# Lab notebook: a helical minibinder against a RelE-family toxin

The target was a RelE/StbE-family mRNA interferase toxin from the Patescibacteria group; toxins of this family stop growth by cutting messenger RNA. The site posed a mixed chemical problem. It combined exposed greasy surface, including a phenylalanine and prolines, with a pair of neighboring acidic side chains and a glycine-rich stretch that offered mostly backbone. A binder had to cover the first, answer the charge of the second and fit closely against the third. The structures and binding outcomes below were all computed by a model; none was measured.

Target sequence: MKIAKSPSFKDSFEKRGNEKLKSALERRLKLFVDDPFHKWLHNHPLKGEYAGHRSINITGDYRAIYIPDGSGCAIFIEFGTHDQLYGK

Starting binder sequence: SAEEYEAMFSRVMDELGVTDPEDRALLAMHGRGWVASGLYTKEEVERKFRTMVERFKRSKAEDEANQ

In silico complex, binder last:
């Protein structure tokens, strides 16, 4: 699996991330590439305004939202806590 | 070849009972990523794909049980 980080993902990570979260993200993206349905990832489809998107767990309450593009690439769209992503 | 990989993805998904076209597309996407990486032999890709489909089925069943 190839990973792409969209501008919106990069912006959300710059706003919400830190060095510990960067390390956690890197570890979880490596796991995602090798074992995308590993139980720690909780890789699942989203509903509502994120219909067509999927979520993986990073650490604690942090999630990464992505779109599978069908060509062997996962496009990561946004990073944040559950409340930041879904709380509106 | 690409055709041989696609046939193997389809065979594994048929064997393991994954019929939903959207699910099949998602799983094949991951398989294509491993093929494109150039890091794996054909045998290794098949093993990884089979393991992934098995884990996908457990994950999906778990999500549905929690709905």

The starting binder met the target with its second and third helices. Binder L26, L27, M52 and F56 gathered around target F37, while M29 and H30 covered target M1 and its surroundings. Binder K48 and R55 paired with target D34 and D35, and the side chains of R32 and W34 hydrogen-bonded to the target's backbone at G70 and V33. This design was the first incumbent.

## 1. K48G and F56M

This candidate carried two mutations in helix 3. In the incumbent, K48 formed a salt bridge with target D34 and hydrogen-bonded to that residue's backbone, while F56 lay against target F37. Predicted affinity was much lower, and the incumbent stayed. The model settled on no reliable placement for either new side chain. Glycine has no side chain with which to answer D34, a likely part of the loss, but the pairing hid each mutation's share.

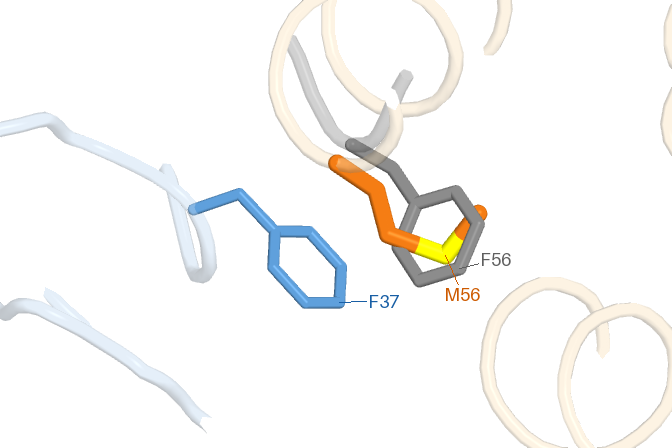
Close-up of F56M beside target F37, with the old side chain in gray, the new one in orange and the target residue in blue. Each close-up shows one of several predicted models, with close polar atoms joined by dashes; the description keeps to bonds found in a majority of the models.

## 2. L27Y and F56V

L27, in helix 2, and F56, in helix 3, both packed against target F37. Here the first became tyrosine and the second valine. The double mutation was predicted to be severely damaging, so neither change was kept. No dependable contacts could be read for the new residues. Two neighbors on the same target ring had changed size at once, which may have spoiled their fit, though the result could not be assigned to either one.

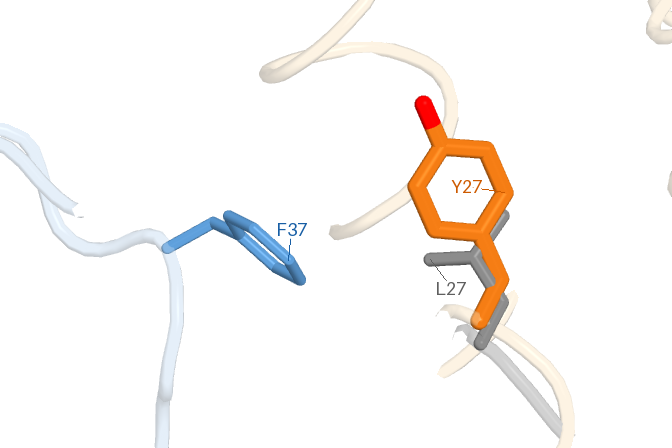
Close-up of L27Y and target F37.

## 3. G33T

G33 sat in helix 2, where it only grazed target M1 and G72. Threonine added a branched, partly polar side chain there. Predicted binding was reduced, and G33 was retained. The new residue made the same glancing contacts, so the contacts themselves did not account for the loss. Extra bulk in a close-fitting spot is one possible reason.

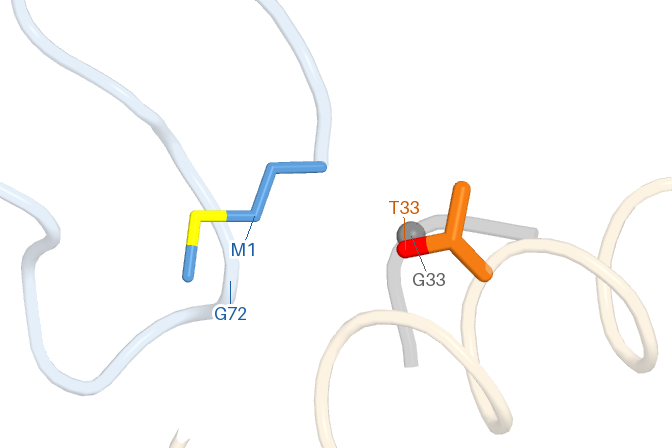
Close-up of G33T with target M1 and G72.

## 4. F56I

This candidate changed F56 alone, replacing the aromatic ring that lay on target F37 with a branched aliphatic chain. The mutation was predicted to weaken binding greatly, and the incumbent held. Isoleucine's position could not be trusted in the model. Since isoleucine is also greasy, the result suggests that hydrophobicity alone was not enough and that the flat aromatic ring mattered.

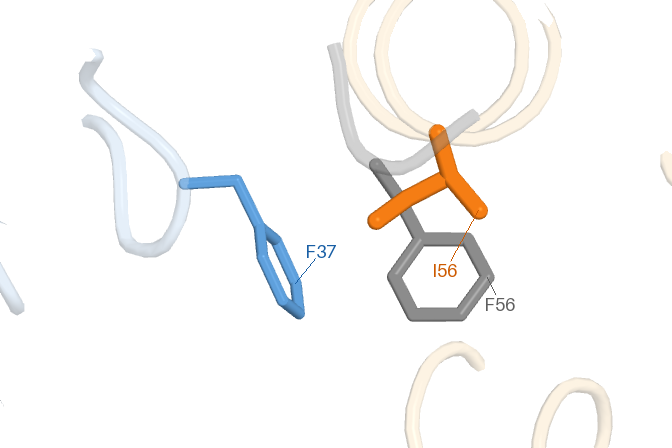
Close-up of F56I and target F37.

## 5. L26Y and M29Q

Both mutations fell in helix 2. L26 had packed on target F37, R54 and P68; M29 had covered M1, P68, G70 and G72. Predicted affinity dropped sharply, and both original residues remained. The model gave no trustworthy arrangement for the tyrosine or the glutamine. Glutamine's polar end probably suited this greasy contact less well than methionine, but the two effects could not be separated.

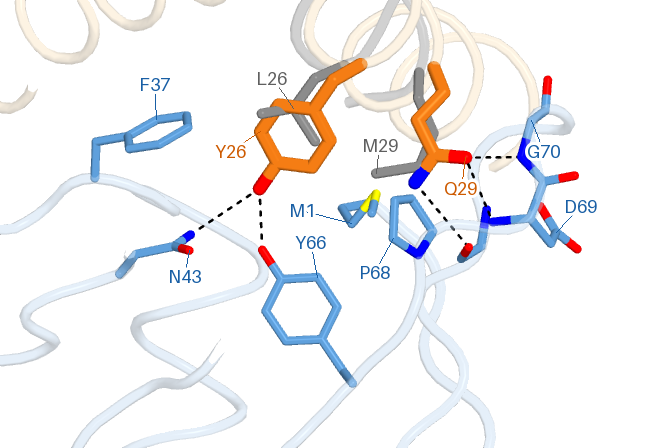
Close-up of L26Y and M29Q with target M1, F37, N43, Y66, P68, D69, G70 and C73.

## 6. H30S and Q67N

H30, in helix 2, packed on target M1, F32 and P36. Q67, at the binder's loose C-terminal end, had only a passing contact with target K47. With serine and asparagine in their places, predicted binding was far poorer, and the candidate was set aside. Neither replacement had a reliable modelled position. Serine is too small to cover what histidine covered, a plausible cause, although Q67N was not tested separately.

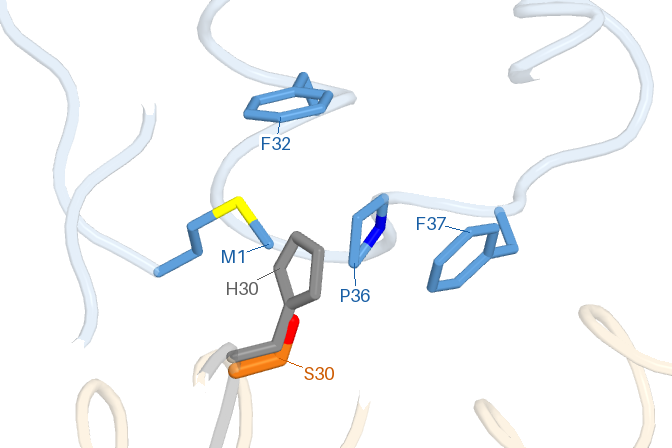
Close-up of H30S with target M1, F32, P36 and F37.

## 7. E54R and R55N

These were adjacent mutations in helix 3. E54 had no lasting contact with the target, whereas R55 packed on target D35 and formed a salt bridge with it. The pair was predicted to be advantageous, and both mutations were carried into the new incumbent. N55 replaced the salt bridge with a hydrogen bond to D35 and also packed on F37; R54 still touched nothing steadily. Elsewhere, the side chain of binder S59 gained a hydrogen bond to the backbone of target N43. The shorter, uncharged N55 may have allowed a closer fit, but E54R could have contributed too.

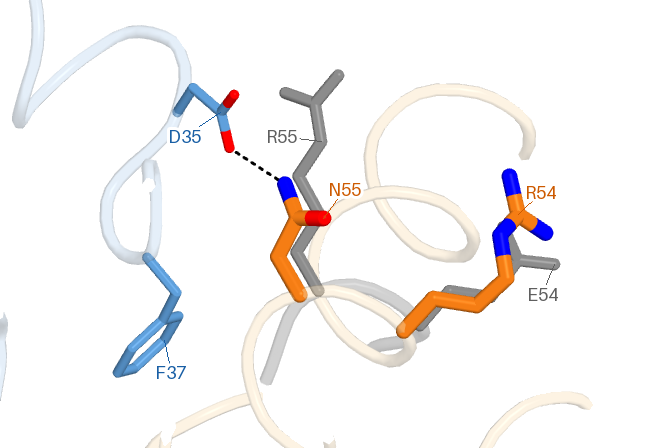
Close-up of E54R and R55N with target D35 and F37.

## 8. H30F

In the updated incumbent, H30 packed on target M1, F32, P36 and F37. This mutation exchanged its polar aromatic ring for a purely greasy one. It was predicted to strengthen binding, and F30 joined the incumbent. The phenylalanine kept all four contacts and added target Y66, while neighboring M29 gave up its contact with M1. A larger hydrophobic ring probably suited this mostly greasy pocket better.

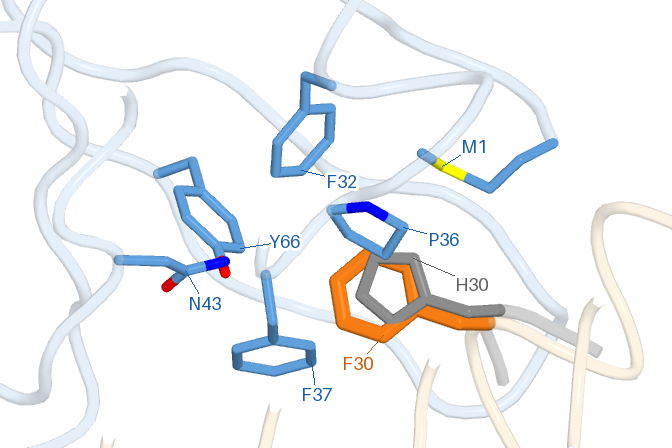
Close-up of H30F with target M1, F32, P36, F37, N43 and Y66.

## 9. L26F and K48R

L26 packed on target F37, R54 and P68, and K48 held target D34 through a salt bridge and a hydrogen bond to its backbone. This candidate introduced phenylalanine at the first position and arginine at the second. Predicted affinity was lower, so L26 and K48 stayed. Both newcomers reproduced the contacts of the residues they replaced, charge pairing included. The contacts therefore left the loss unexplained, and the mutations were not tested apart.

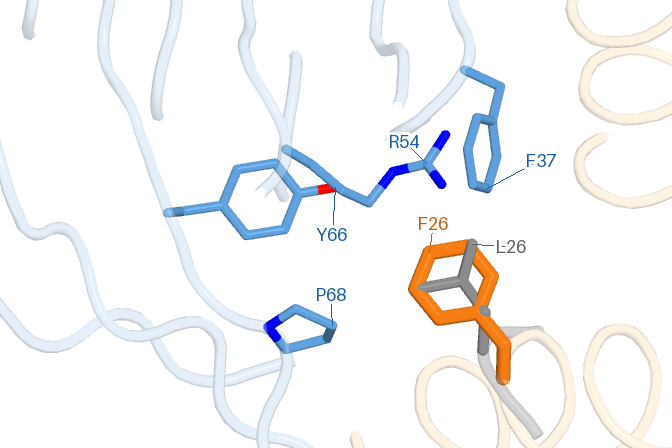
Close-up of L26F with target F37, R54, Y66 and P68.

## 10. M29V and V45I

M29, in helix 2, now packed on target P68, G70 and G72. V45, in helix 3, had no steady contact with the target. They became valine and isoleucine. Predicted binding was improved, and both mutations entered the incumbent. V29 touched P68, D69 and G72, while I45 remained out of steady contact. The compact, greasy valine may have fitted the glycine-rich surface well, but a contribution from V45I could not be excluded.

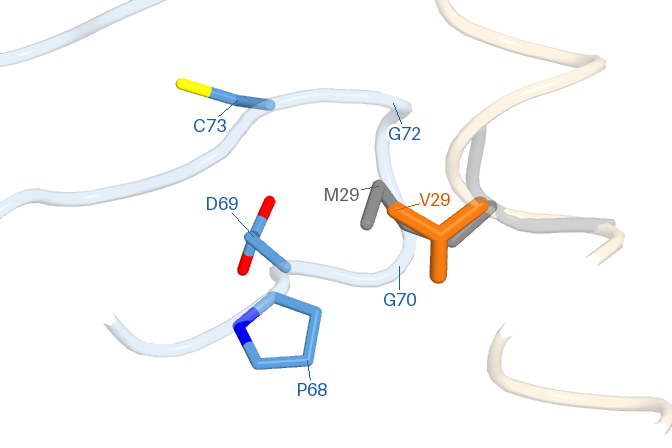
Close-up of M29V with target P68, D69, G70, G72 and C73.

## 11. D63T

D63 lay late in helix 3, brushing target N43, H44 and P45. Threonine removed its negative charge. The mutation was predicted to be tolerated, with affinity about the same, and the incumbent kept D63. T63 brushed only H44. Contacts this light at the rim probably contributed little in either form.

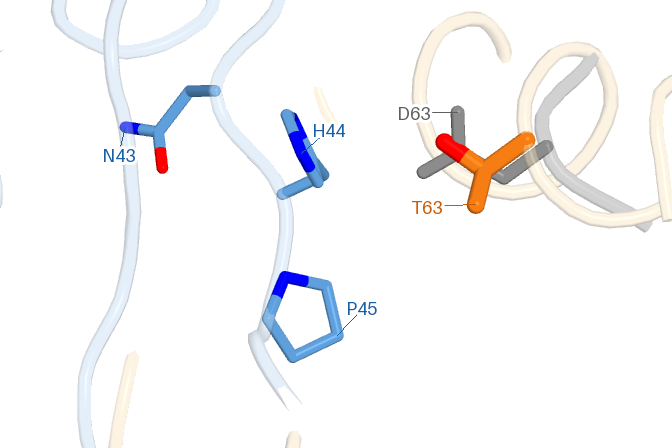
Close-up of D63T with target N43, H44 and P45.

## 12. N55I

This candidate revisited a residue carried forward earlier. N55 hydrogen-bonded to target D35 and packed on F37; isoleucine could offer only the packing. Predicted binding was reduced, and N55 stayed. I55 still lay on F37, but the bond to D35 was gone, as was K48's hydrogen bond to the backbone of target D34. A purely greasy side chain could not satisfy the acidic D35, which probably explains some of the loss.

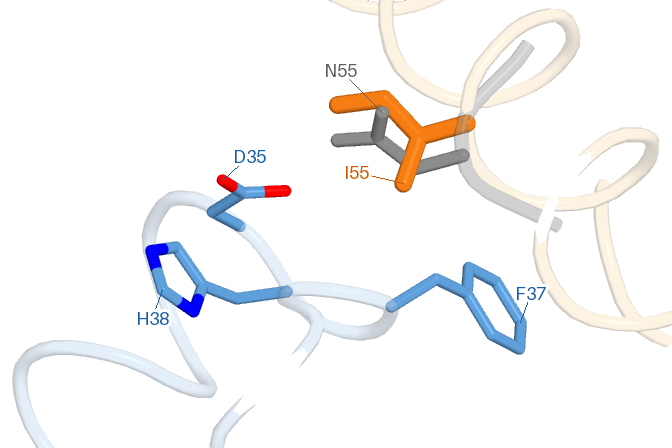
Close-up of N55I with target D35, F37 and H38.

## 13. R32F

The side chain of R32, in helix 2, hydrogen-bonded to the backbone of target G70. Phenylalanine took its place. This was predicted to weaken binding, and R32 was kept. F32 of the binder merely skimmed target G72, and V29 lost its packing on target P68. The new ring brought neither positive charge nor hydrogen-bonding ability to this backbone-rich stretch, a likely drawback.

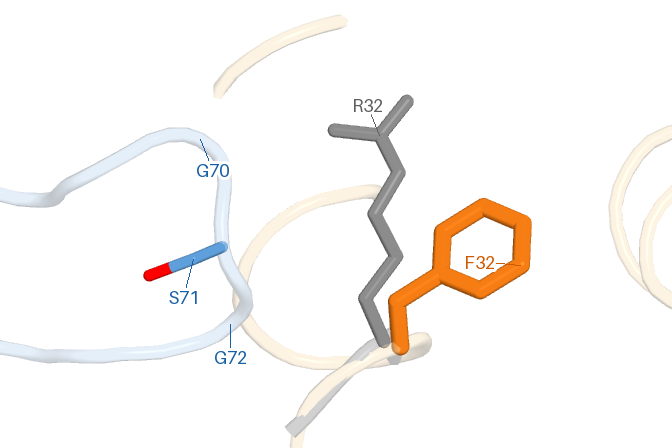
Close-up of R32F with target G70, S71 and G72.

## 14. F56V

Here valine replaced F56 on its own, again at the contact with target F37. Predicted affinity was much lower, and the aromatic residue remained. V56 still reached F37, but its neighbors lost ground: L27 no longer packed on F37, V29 on P68 or M52 on P36. The smaller side chain probably left too little bulk to support the surrounding packing.

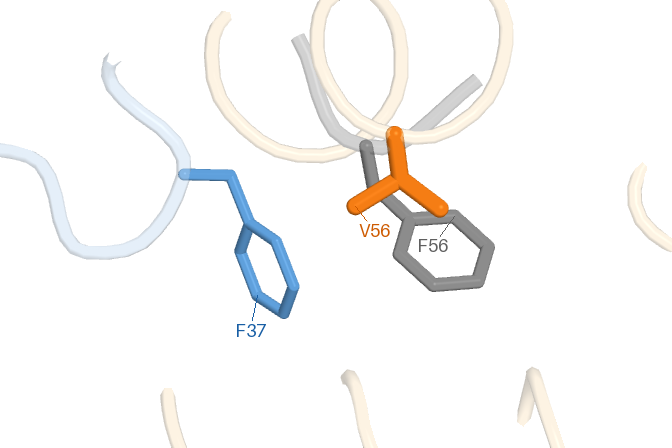
Close-up of F56V and target F37.

## 15. R32K

R32 still held the backbone of target G70 through a side-chain hydrogen bond. Lysine preserved the positive charge but changed the group that carried it. Predicted binding was essentially unchanged, and the incumbent kept R32. K32 made only light contact with G70 and G72. The lost hydrogen bond thus seemed to cost little, perhaps because a long, positively charged chain remained.

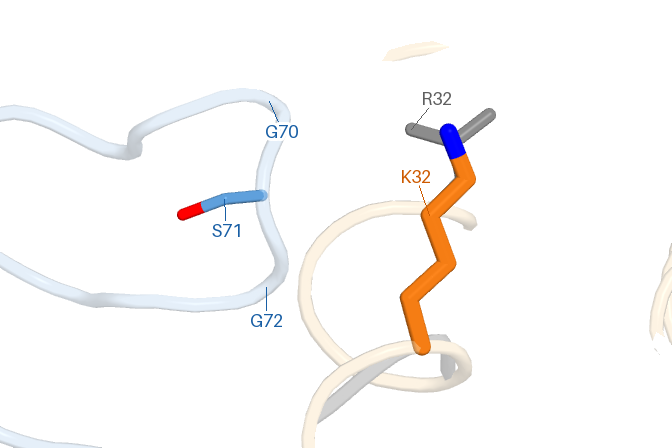
Close-up of R32K with target G70, S71 and G72.

## 16. L26Y and F56M

L26 packed on target F37, R54 and P68, and F56 on F37. Tyrosine and methionine replaced them together. The combination was predicted to be highly damaging, and neither mutation was adopted. The model could not place either side chain with confidence. Methionine lacks the aromatic ring of F56, which may have hurt, but the role of L26Y stayed unresolved.

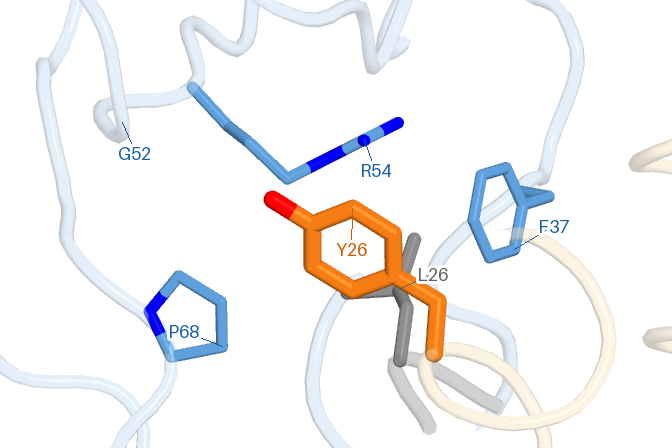
Close-up of L26Y with target F37, G52, R54 and P68.

## 17. L27N and F56N

Both L27 and F56 packed on target F37, and both became asparagine. Predicted affinity fell steeply, leaving the incumbent in place. N27 had no lasting contact with the target, while N56 still packed on F37. Polar asparagine was probably a poor match for this greasy cluster, though the two positions had changed together.

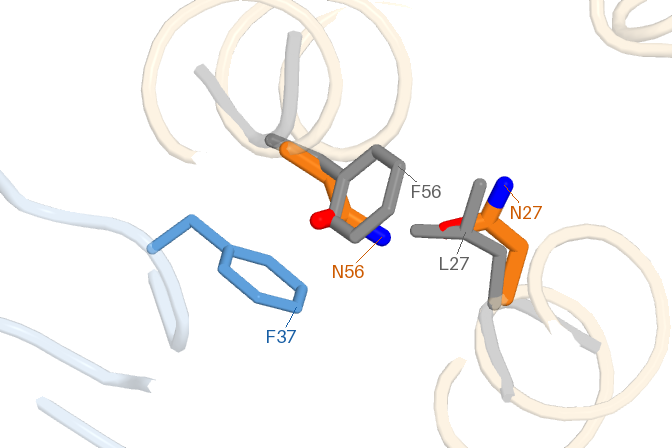
Close-up of L27N and F56N with target F37.

## The best design

The best candidate was the incumbent left by M29V and V45I, which also carried E54R, R55N and H30F. Its predicted affinity was far higher than that of the starting binder.

Final binder sequence: SAEEYEAMFSRVMDELGVTDPEDRALLAVFGRGWVASGLYTKEEIERKFRTMVRNFKRSKAEDEANQ

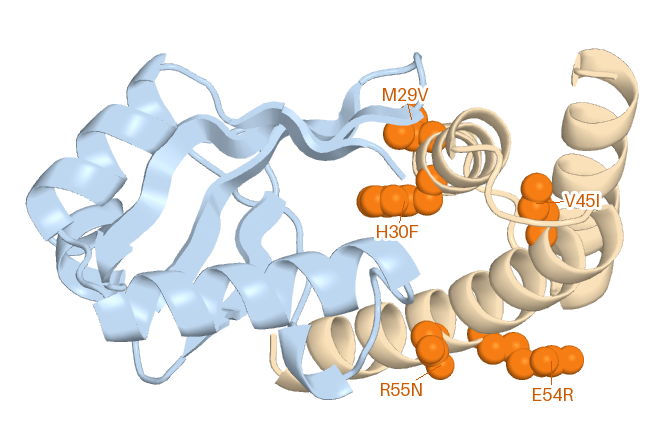
The whole final complex, with the target in pale blue, the binder in pale orange and the side chains that differ from the start as orange spheres.

## What this target wants from a binder

The predictions favored a greasy core around target F37, with an aromatic ring at binder position 56. Isoleucine and valine each failed there on their own, so hydrophobicity without the ring was not enough. Leucine remained at 26 and 27, but their replacements were always tested alongside other mutations, so those preferences are less certain.

Position 30 favored a large hydrophobic ring against target M1, F32, P36, F37 and Y66. At position 29, a compact greasy residue looked suitable beside P68 and G72, with the caveat that V45I arrived with it. Position 33 was best left as glycine.

The acidic pair called for different partners. Lysine at 48 answered D34 with charge, though no replacement there was tested alone. At 55, asparagine was favored over isoleucine, consistent with a polar partner for D35; its advantage over arginine was seen only together with E54R. Near G70, position 32 accepted arginine or lysine but not phenylalanine.

The predictions advise against trimming the ring at 56, adding bulk at 33 or placing a purely greasy side chain at 55. Light contacts at the rim, such as those of D63, appeared to matter least.